# Mutating a nanobody against a cupin domain protein

The target is an (S)-ureidoglycine aminohydrolase cupin domain-containing protein from Pseudomonadaceae.

Target sequence: MSIVRIPASAPLTFGEAITLGSSEQELVAQARIAAHLELPDARGSVGVWECSPGSFRRQVVQAEYSYIVSGAGCFTPDTGESVNFSAGDALYFPANSQGTWVIHQNLRKTYLILE

Starting nanobody, numbered sequentially: EVQLVESGGGLVQPGGSLRLSCAASGFTVSKRLMGWFRQAPGQEREFVAAIRSRSGDTDYSDSAEGRFTISRDNAKNTVYLQMNSLKPEDTGVYFCARIIGNYDYRLRSVWGQGTQVTVSS

Predicted structure:
């Protein structure tokens, strides 16, 4: 098994953007993925996620550890306290976390998603 | 070729039940994270239920918990969603998915064509 470098702070080639949230919103978040790698035996994935400002409900099925490379936002679980974050923060989402994201500034994060 | 085919949707009265099926080909459902999502007009697809590849453990949205059950039949390579105590707000197109990541990554997740569920007013 080889070590893989994910150049999270560098210019990256992203895939096609997808729209998150309702198209009826004033700001419609656009998200893209770069450097995506599936781990052996379907154990999870790593990569870089980037998202423009907007609000959307997040459906976090798998546990995730993420590090915020740049940008700022907030996650409000359906139950519990809101979590503000910005560059330099790490986030851990337990599996089946549900809530609302608000992206204030174009956000880039590197992630480890666990099956 | 990877394909997912949903069936079992229809018109049902409030309080009724439906069982959705998702026949998969081109991969083994027990080796992947599988799930059900639904979509009302003008809304993004929302998570309903998932079944994990390793443990077979299930996860549900708050709206589905206690009413819906995801299951699989590995011999038939098929995933099911049993929906009980249906409400008008459950109306929408239901999609089966091989889920990749925690975001709607249409380029990476594999989706079926969807099956319409309508709970009568």
């Amino acid at each position: 098994m080889s070590i893989v470098r994910i150049p999270a702070s560098a210019p990256l080639t992203f895939g096609e953007a997808i729209t998150l949230g309702s198209s009826e919103q004033e700001l419609v978040a656009q998200a893209r993925i770069a450097a995506h790698l599936e781990l052996p035996d379907a154990r999870g994935s790593v990569g870089v996620w980037e998202c423009s400002p907007g609000s959307f409900r997040r459906q976090v099925v798998q546990a995730e550890y993420s590090y915020i490379v740049s940008g700022a936002g907030c996650f409000t679980p359906d139950t519990g306290e809101s979590v503000n974050f910005s560059a330099g923060d790490a986030l851990y989402f337990p599996a089946n976390s549900q809530g609302t994201w608000v992206i204030h500034q174009n956000l880039r994060k590197t992630y480890l998603i666990l099956e | 070729e990877v394909q997912l085919v949903e069936s079992g949707g229809g018109l049902v009265q409030p309080g009724g039940s439906l069982r959705l099926s998702c026949a998969a080909s081109g991969f083994t459902v027990s080796k992947r994270l599988m799930g059900w999502f639904r979509q009302a007009p003008g809304q993004e697809r929302e998570f309903v239920a998932a079944i994990r590849s390793r443990s077979g453990d299930t996860d549900y949205s708050d709206s589905a918990e206690g009413r819906f059950t995801i299951s699989r039949d590995n011999a038939k390579n098929t995933v099911y969603l049993q929906m009980n105590s249906l409400k008008p707000e459950d109306t929408g197109v239901y999609f089966c998915a091989r889920i990749i990541g925690n975001y709607d990554y249409r380029l990476r997740s594999v989706w079926g064509q969807g099956t319409q569920v309508t709970v009568s007013s």

All structures and binding effects here are computed estimates that only experiments could confirm.

## Round 1: G to R at position 101, D to G at 104, Y to R at 105

Problem: How does a more positive CDR3 fare?

Solution: It ranks lower, so the starting design remains the current lead. Originally, binder G101 grazes target Q62 and I113, binder D104 grazes target I18, and binder Y105 has no steady partner. The variant cannot be placed reliably, leaving the cause unclear.

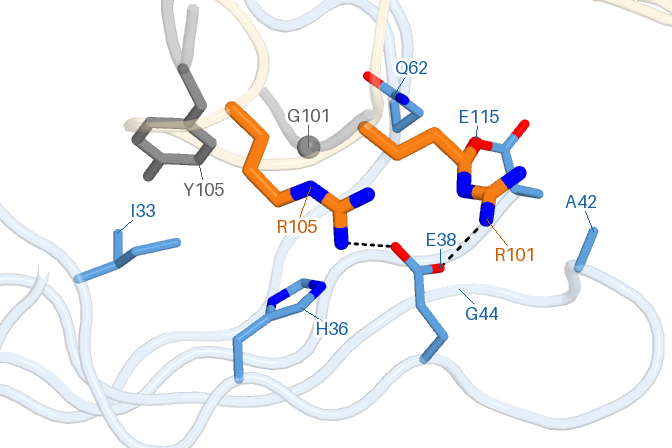
Arginines at 101 and 105 near target E38, Q62 and E115, with old side chains gray, new ones orange and target residues blue. The close-ups each come from a single predicted structure, whose polar contacts are dashed; the description keeps to bonds found in a majority of the models.

## Round 2: R to V at position 52

Problem: What follows from a short, nonpolar side chain in CDR2?

Solution: The mutation is predicted to impair binding and is dropped. Binder R52 hydrogen-bonds to the target's V61 backbone. Valine's side chain cannot, which may explain its uncertain placement.

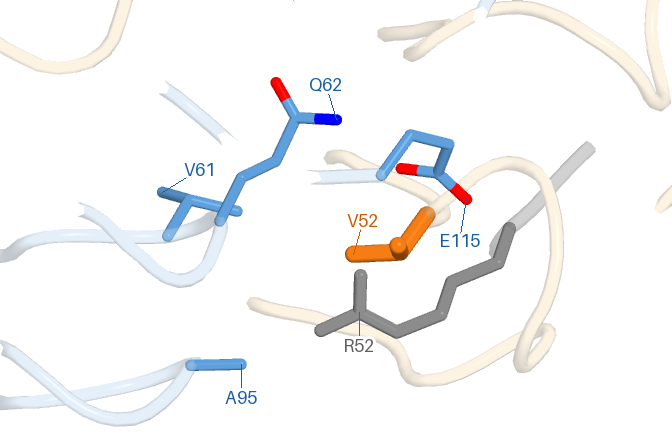
R to V at position 52, near target V61 and Q62.

## Round 3: I to T at position 100, Y to M at 105

Problem: How do these CDR3 mutations compare?

Solution: They rank higher and are both kept. Binder I100 grazes target H36 and E38, whereas the smaller, polar threonine grazes E38 and Q62. Neither residue at 105 makes steady contact. Binder R32 gains packing against target A42, while binder Y103 loses target R58. These contacts do not clearly explain the gain.

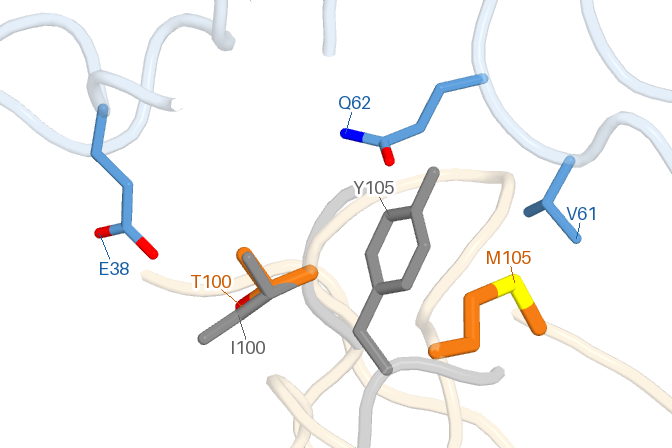
Threonine 100 and methionine 105 near target E38 and Q62, with the old binder overlaid on the new pose.

## Round 4: M to Y at position 105, S to A at 109

Problem: What happens when tyrosine returns and serine loses its hydroxyl?

Solution: The modelled interface deteriorates sharply, and the current lead stays. Neither original residue touches the target steadily, and the variant has no dependable pose, so contacts offer no explanation.

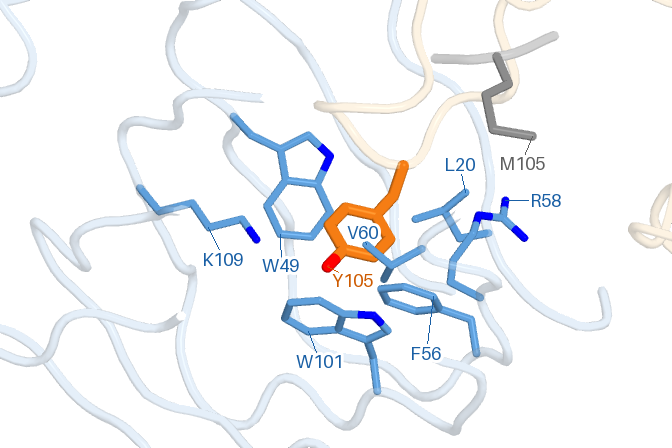
M to Y at position 105, overlaid on the earlier pose near target W49 and F56.

## Round 5: R to S at position 32, L to V at 33, Y to F at 103

Problem: What does trimming these side chains do?

Solution: The variant ranks lower and is discarded. Binder position 32 loses target A42, while 33 still meets target Q62. Binder F103 keeps the ring's packing and adds target W101, but lacks the hydroxyl for bonding to target E64. Either loss could matter.

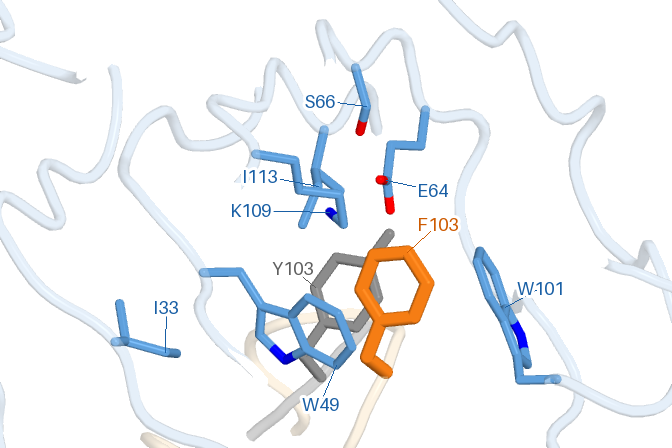
Y to F at position 103, near target W49, E64 and W101.

## Round 6: M to Y at position 105, R to K at 108

Problem: How does tyrosine fare alongside a charge-preserving swap?

Solution: The ranking is essentially unchanged, so the current lead stays. Binder Y105 gains packing against target Q59, and lysine rests against target H36 as arginine does. This hints that alanine contributes to round 4's decline.

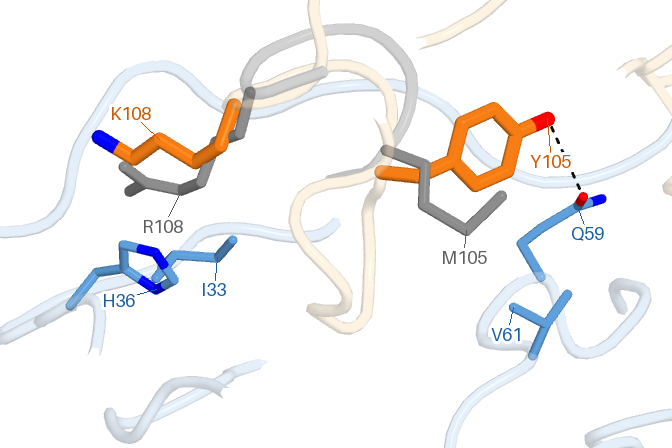
Tyrosine 105 and lysine 108, with target H36 and Q59.

## Round 7: G to Q at position 101

Problem: What if this CDR3 glycine gains a side chain?

Solution: Predicted binding is impaired, and glycine stays. Its backbone hydrogen-bonds to target Q62, whereas the variant cannot be positioned confidently. The loop may need glycine's smallness or flexibility.

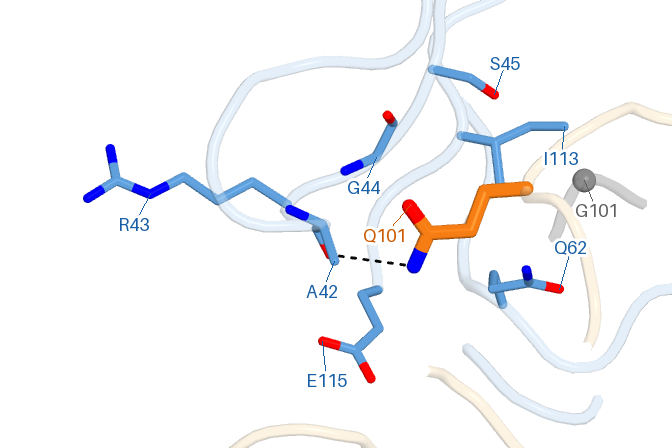
G to Q at position 101, near target S45 and Q62.

## Round 8: N to E at position 102, Y to F at 103, R to Y at 108

Problem: Where does a more acidic, aromatic CDR3 rank?

Solution: It ranks lower and is set aside. Binder N102 hydrogen-bonds to target E64 and the V61 and Q62 backbones; binder Y103 also bonds to E64 and packs against target W49. Their replacements only brush the surface. Binder Y108 adds target I33 to the H36 contact, apparently too little compensation.

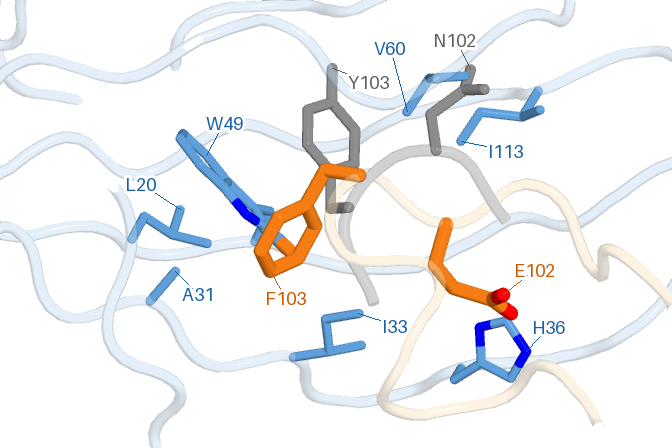
Glutamate 102 and phenylalanine 103, with target L20, V60 and I113.

## Round 9: N to V at position 102, R to T at 108

Problem: How do short, branched side chains perform here?

Solution: The modelled interface deteriorates, so neither is kept. Valine cannot reproduce asparagine's side-chain hydrogen bonds, and threonine may not reach target H36. Without a reliable pose, both explanations are tentative.

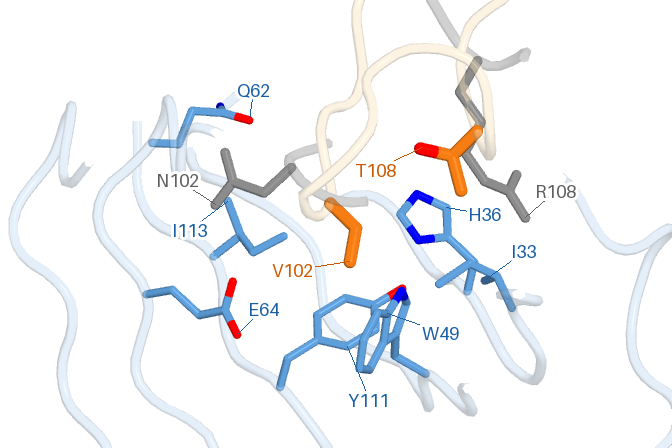
Valine 102 and threonine 108, with target H36, Q62 and E64.

## Round 10: Y to T at position 103, R to S at 108, S to Y at 109

Problem: What comes of redistributing bulk along CDR3?

Solution: The modelled interface improves, making this the current lead. Binder T103 retains packing against target W49, adds Y111, and bonds to K109 instead of E64. Binder S108 gives up packing against target H36, and the previously unengaged position 109 skims target Q59 and Q62. The backbones of binder T100 and G101 gain hydrogen bonds to target Q62 and S45, respectively. The loop may sit better, though no single mutation earns the credit.

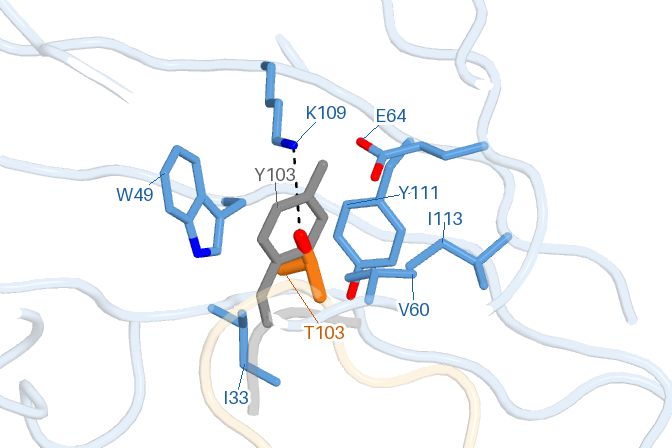
Y to T at position 103, near target W49, K109 and Y111.

## Round 11: T to F at position 103, Y to A at 109

Problem: What if the aromatic bulk moves back to 103?

Solution: The design ranks far lower and is dropped. Binder F103 loses threonine's contacts and merely brushes target R58 and Q59, while binder A109 has no steady partner. The pose shifts and the new backbone bonds vanish, plausibly explaining the fall.

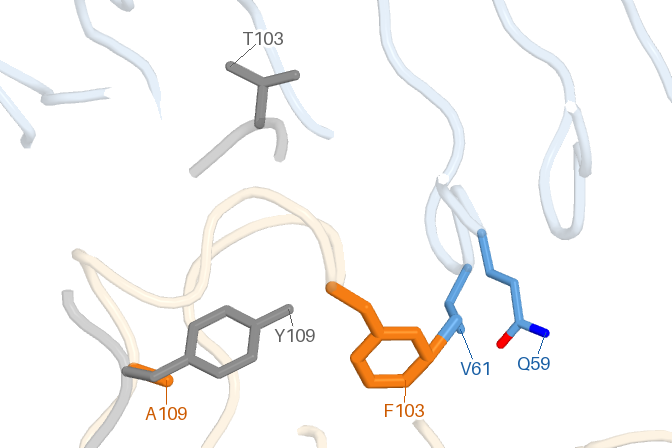
Phenylalanine 103 and alanine 109 with target Q59 and V61, the old binder overlaid on the new pose.

## Round 12: D to P at position 59, D to T at 104

Problem: What is the effect of removing these negative charges?

Solution: It is predicted to impair binding, so both aspartates stay. Proline keeps packing against target N96, but neighboring binder Y60 loses its backbone bond there. Binder T104 packs against target W49 and F56, without aspartate's hydrogen bonds to target W101 and the Q59 backbone. These losses may outweigh bonds gained elsewhere.

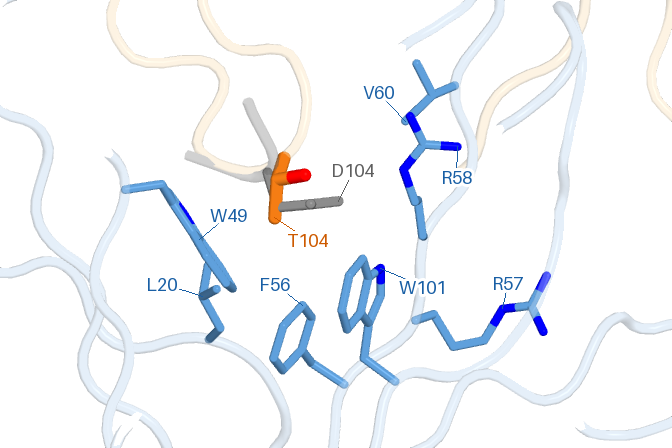
D to T at position 104, near target F56 and W101.

## Round 13: D to R at position 59

Problem: How does a CDR2 charge reversal fare?

Solution: It ranks far lower and is rejected. Binder D59 packs against target N96, while the variant finds no convincing pose. Arginine's length or charge may not suit this spot.

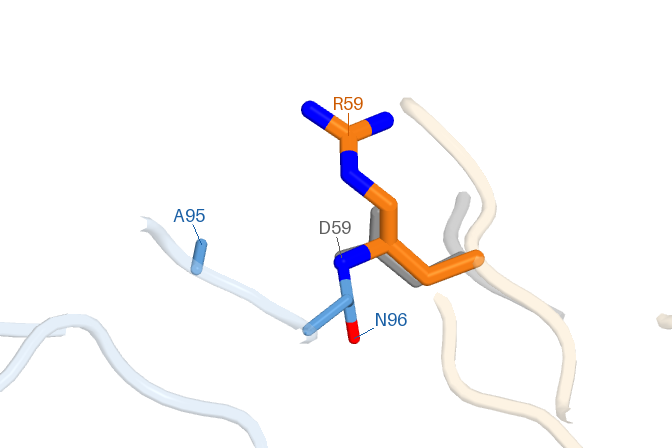
D to R at position 59, near target A95 and N96.

## Round 14: T to P at position 100

Problem: What does stiffening CDR3 here do?

Solution: The modelled interface deteriorates greatly, so threonine stays. Its backbone hydrogen-bonds to target Q62. Proline lacks an amide hydrogen and restricts backbone shape, either of which might explain the variant's uncertain placement.

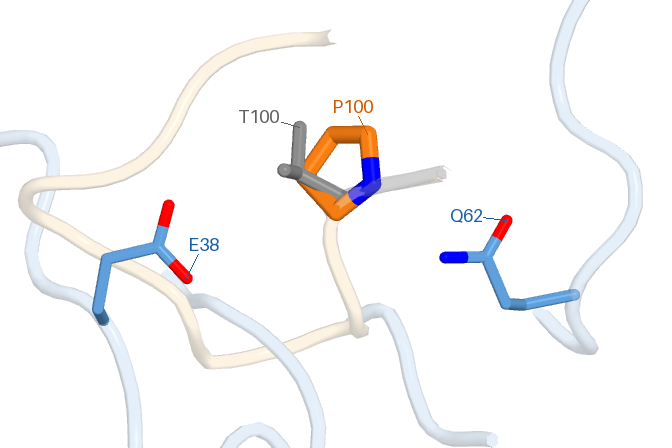
T to P at position 100, overlaid on the earlier pose near target E38 and Q62.

## Round 15: L to K at position 33, G to M at 101

Problem: How do longer side chains compare at these positions?

Solution: They are predicted to impair binding severely, and neither is retained. Binder L33 packs against target Q62 and E115, and the binder's G101 backbone bonds to target S45. The variant lacks a trustworthy pose, like every replacement of this glycine, although lysine may contribute.

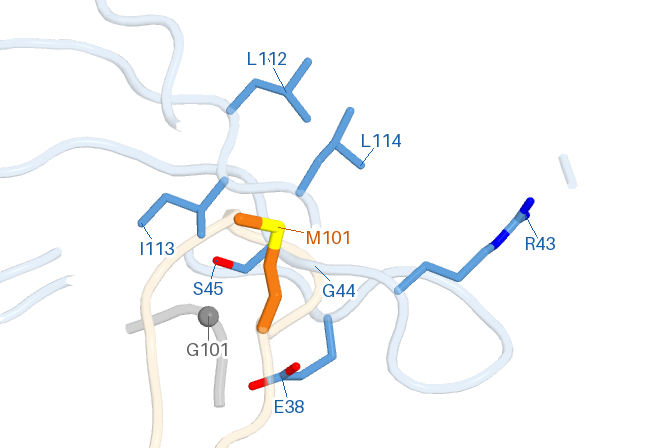
G to M at position 101, overlaid on the earlier pose near target S45 and I113.

## Round 16: N to D at position 102

Problem: What happens when an amide becomes a similarly sized acid?

Solution: The variant ranks higher and becomes the current lead. Binder N102 hydrogen-bonds to target H36, whereas aspartate only grazes H36 and S45. The benefit may be indirect: the binder's F47 backbone bonds to target Q59, binder R52 bonds to the target's V61 backbone, and binder D104 meets target R58 and no longer crowds the like-charged E64. Some hydrogen bonds disappear, including binder T103's to target K109.

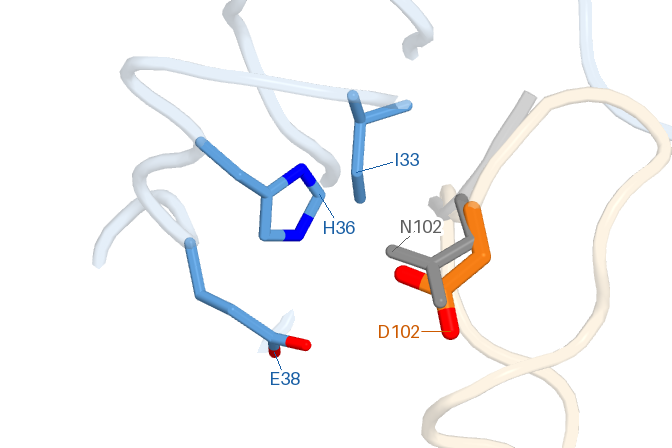
N to D at position 102, near target H36 and E38.

## The final design

The best design combines rounds 3, 10 and 16. It ranks far higher than the start, with moderate confidence in its predicted interface.

Final sequence: EVQLVESGGGLVQPGGSLRLSCAASGFTVSKRLMGWFRQAPGQEREFVAAIRSRSGDTDYSDSAEGRFTISRDNAKNTVYLQMNSLKPEDTGVYFCARITGDTDMRLSYVWGQGTQVTVSS

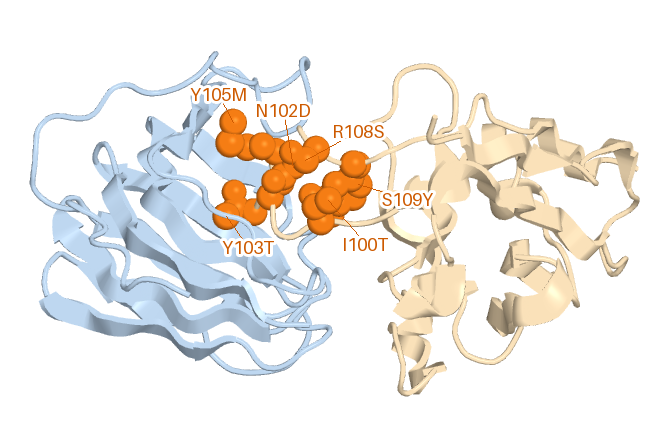
The final complex, target pale blue and binder pale orange, with mutated side chains as orange spheres.

## What this target wants

The predictions favor a CDR3 that engages through its backbone, with binder T100 bonding to target Q62 and binder G101 to target S45. In this setting they favor aspartate at 102, compact threonine at 103 against target W49, Y111 and I113, and aspartate at 104 bonding to target W101 and the Q59 and V60 backbones. Nonpolar binder M105 and L107 cover target I18 and I33.

Outside CDR3, the models favor arginine at 52 for the target's V61 backbone and aspartate at 59 beside target N96.

They disfavor valine at 52, arginine at 59, proline at 100 and a side chain at 101. Phenylalanine at 103 and alanine at 109 also appear only in lower-ranking designs, though always with other mutations.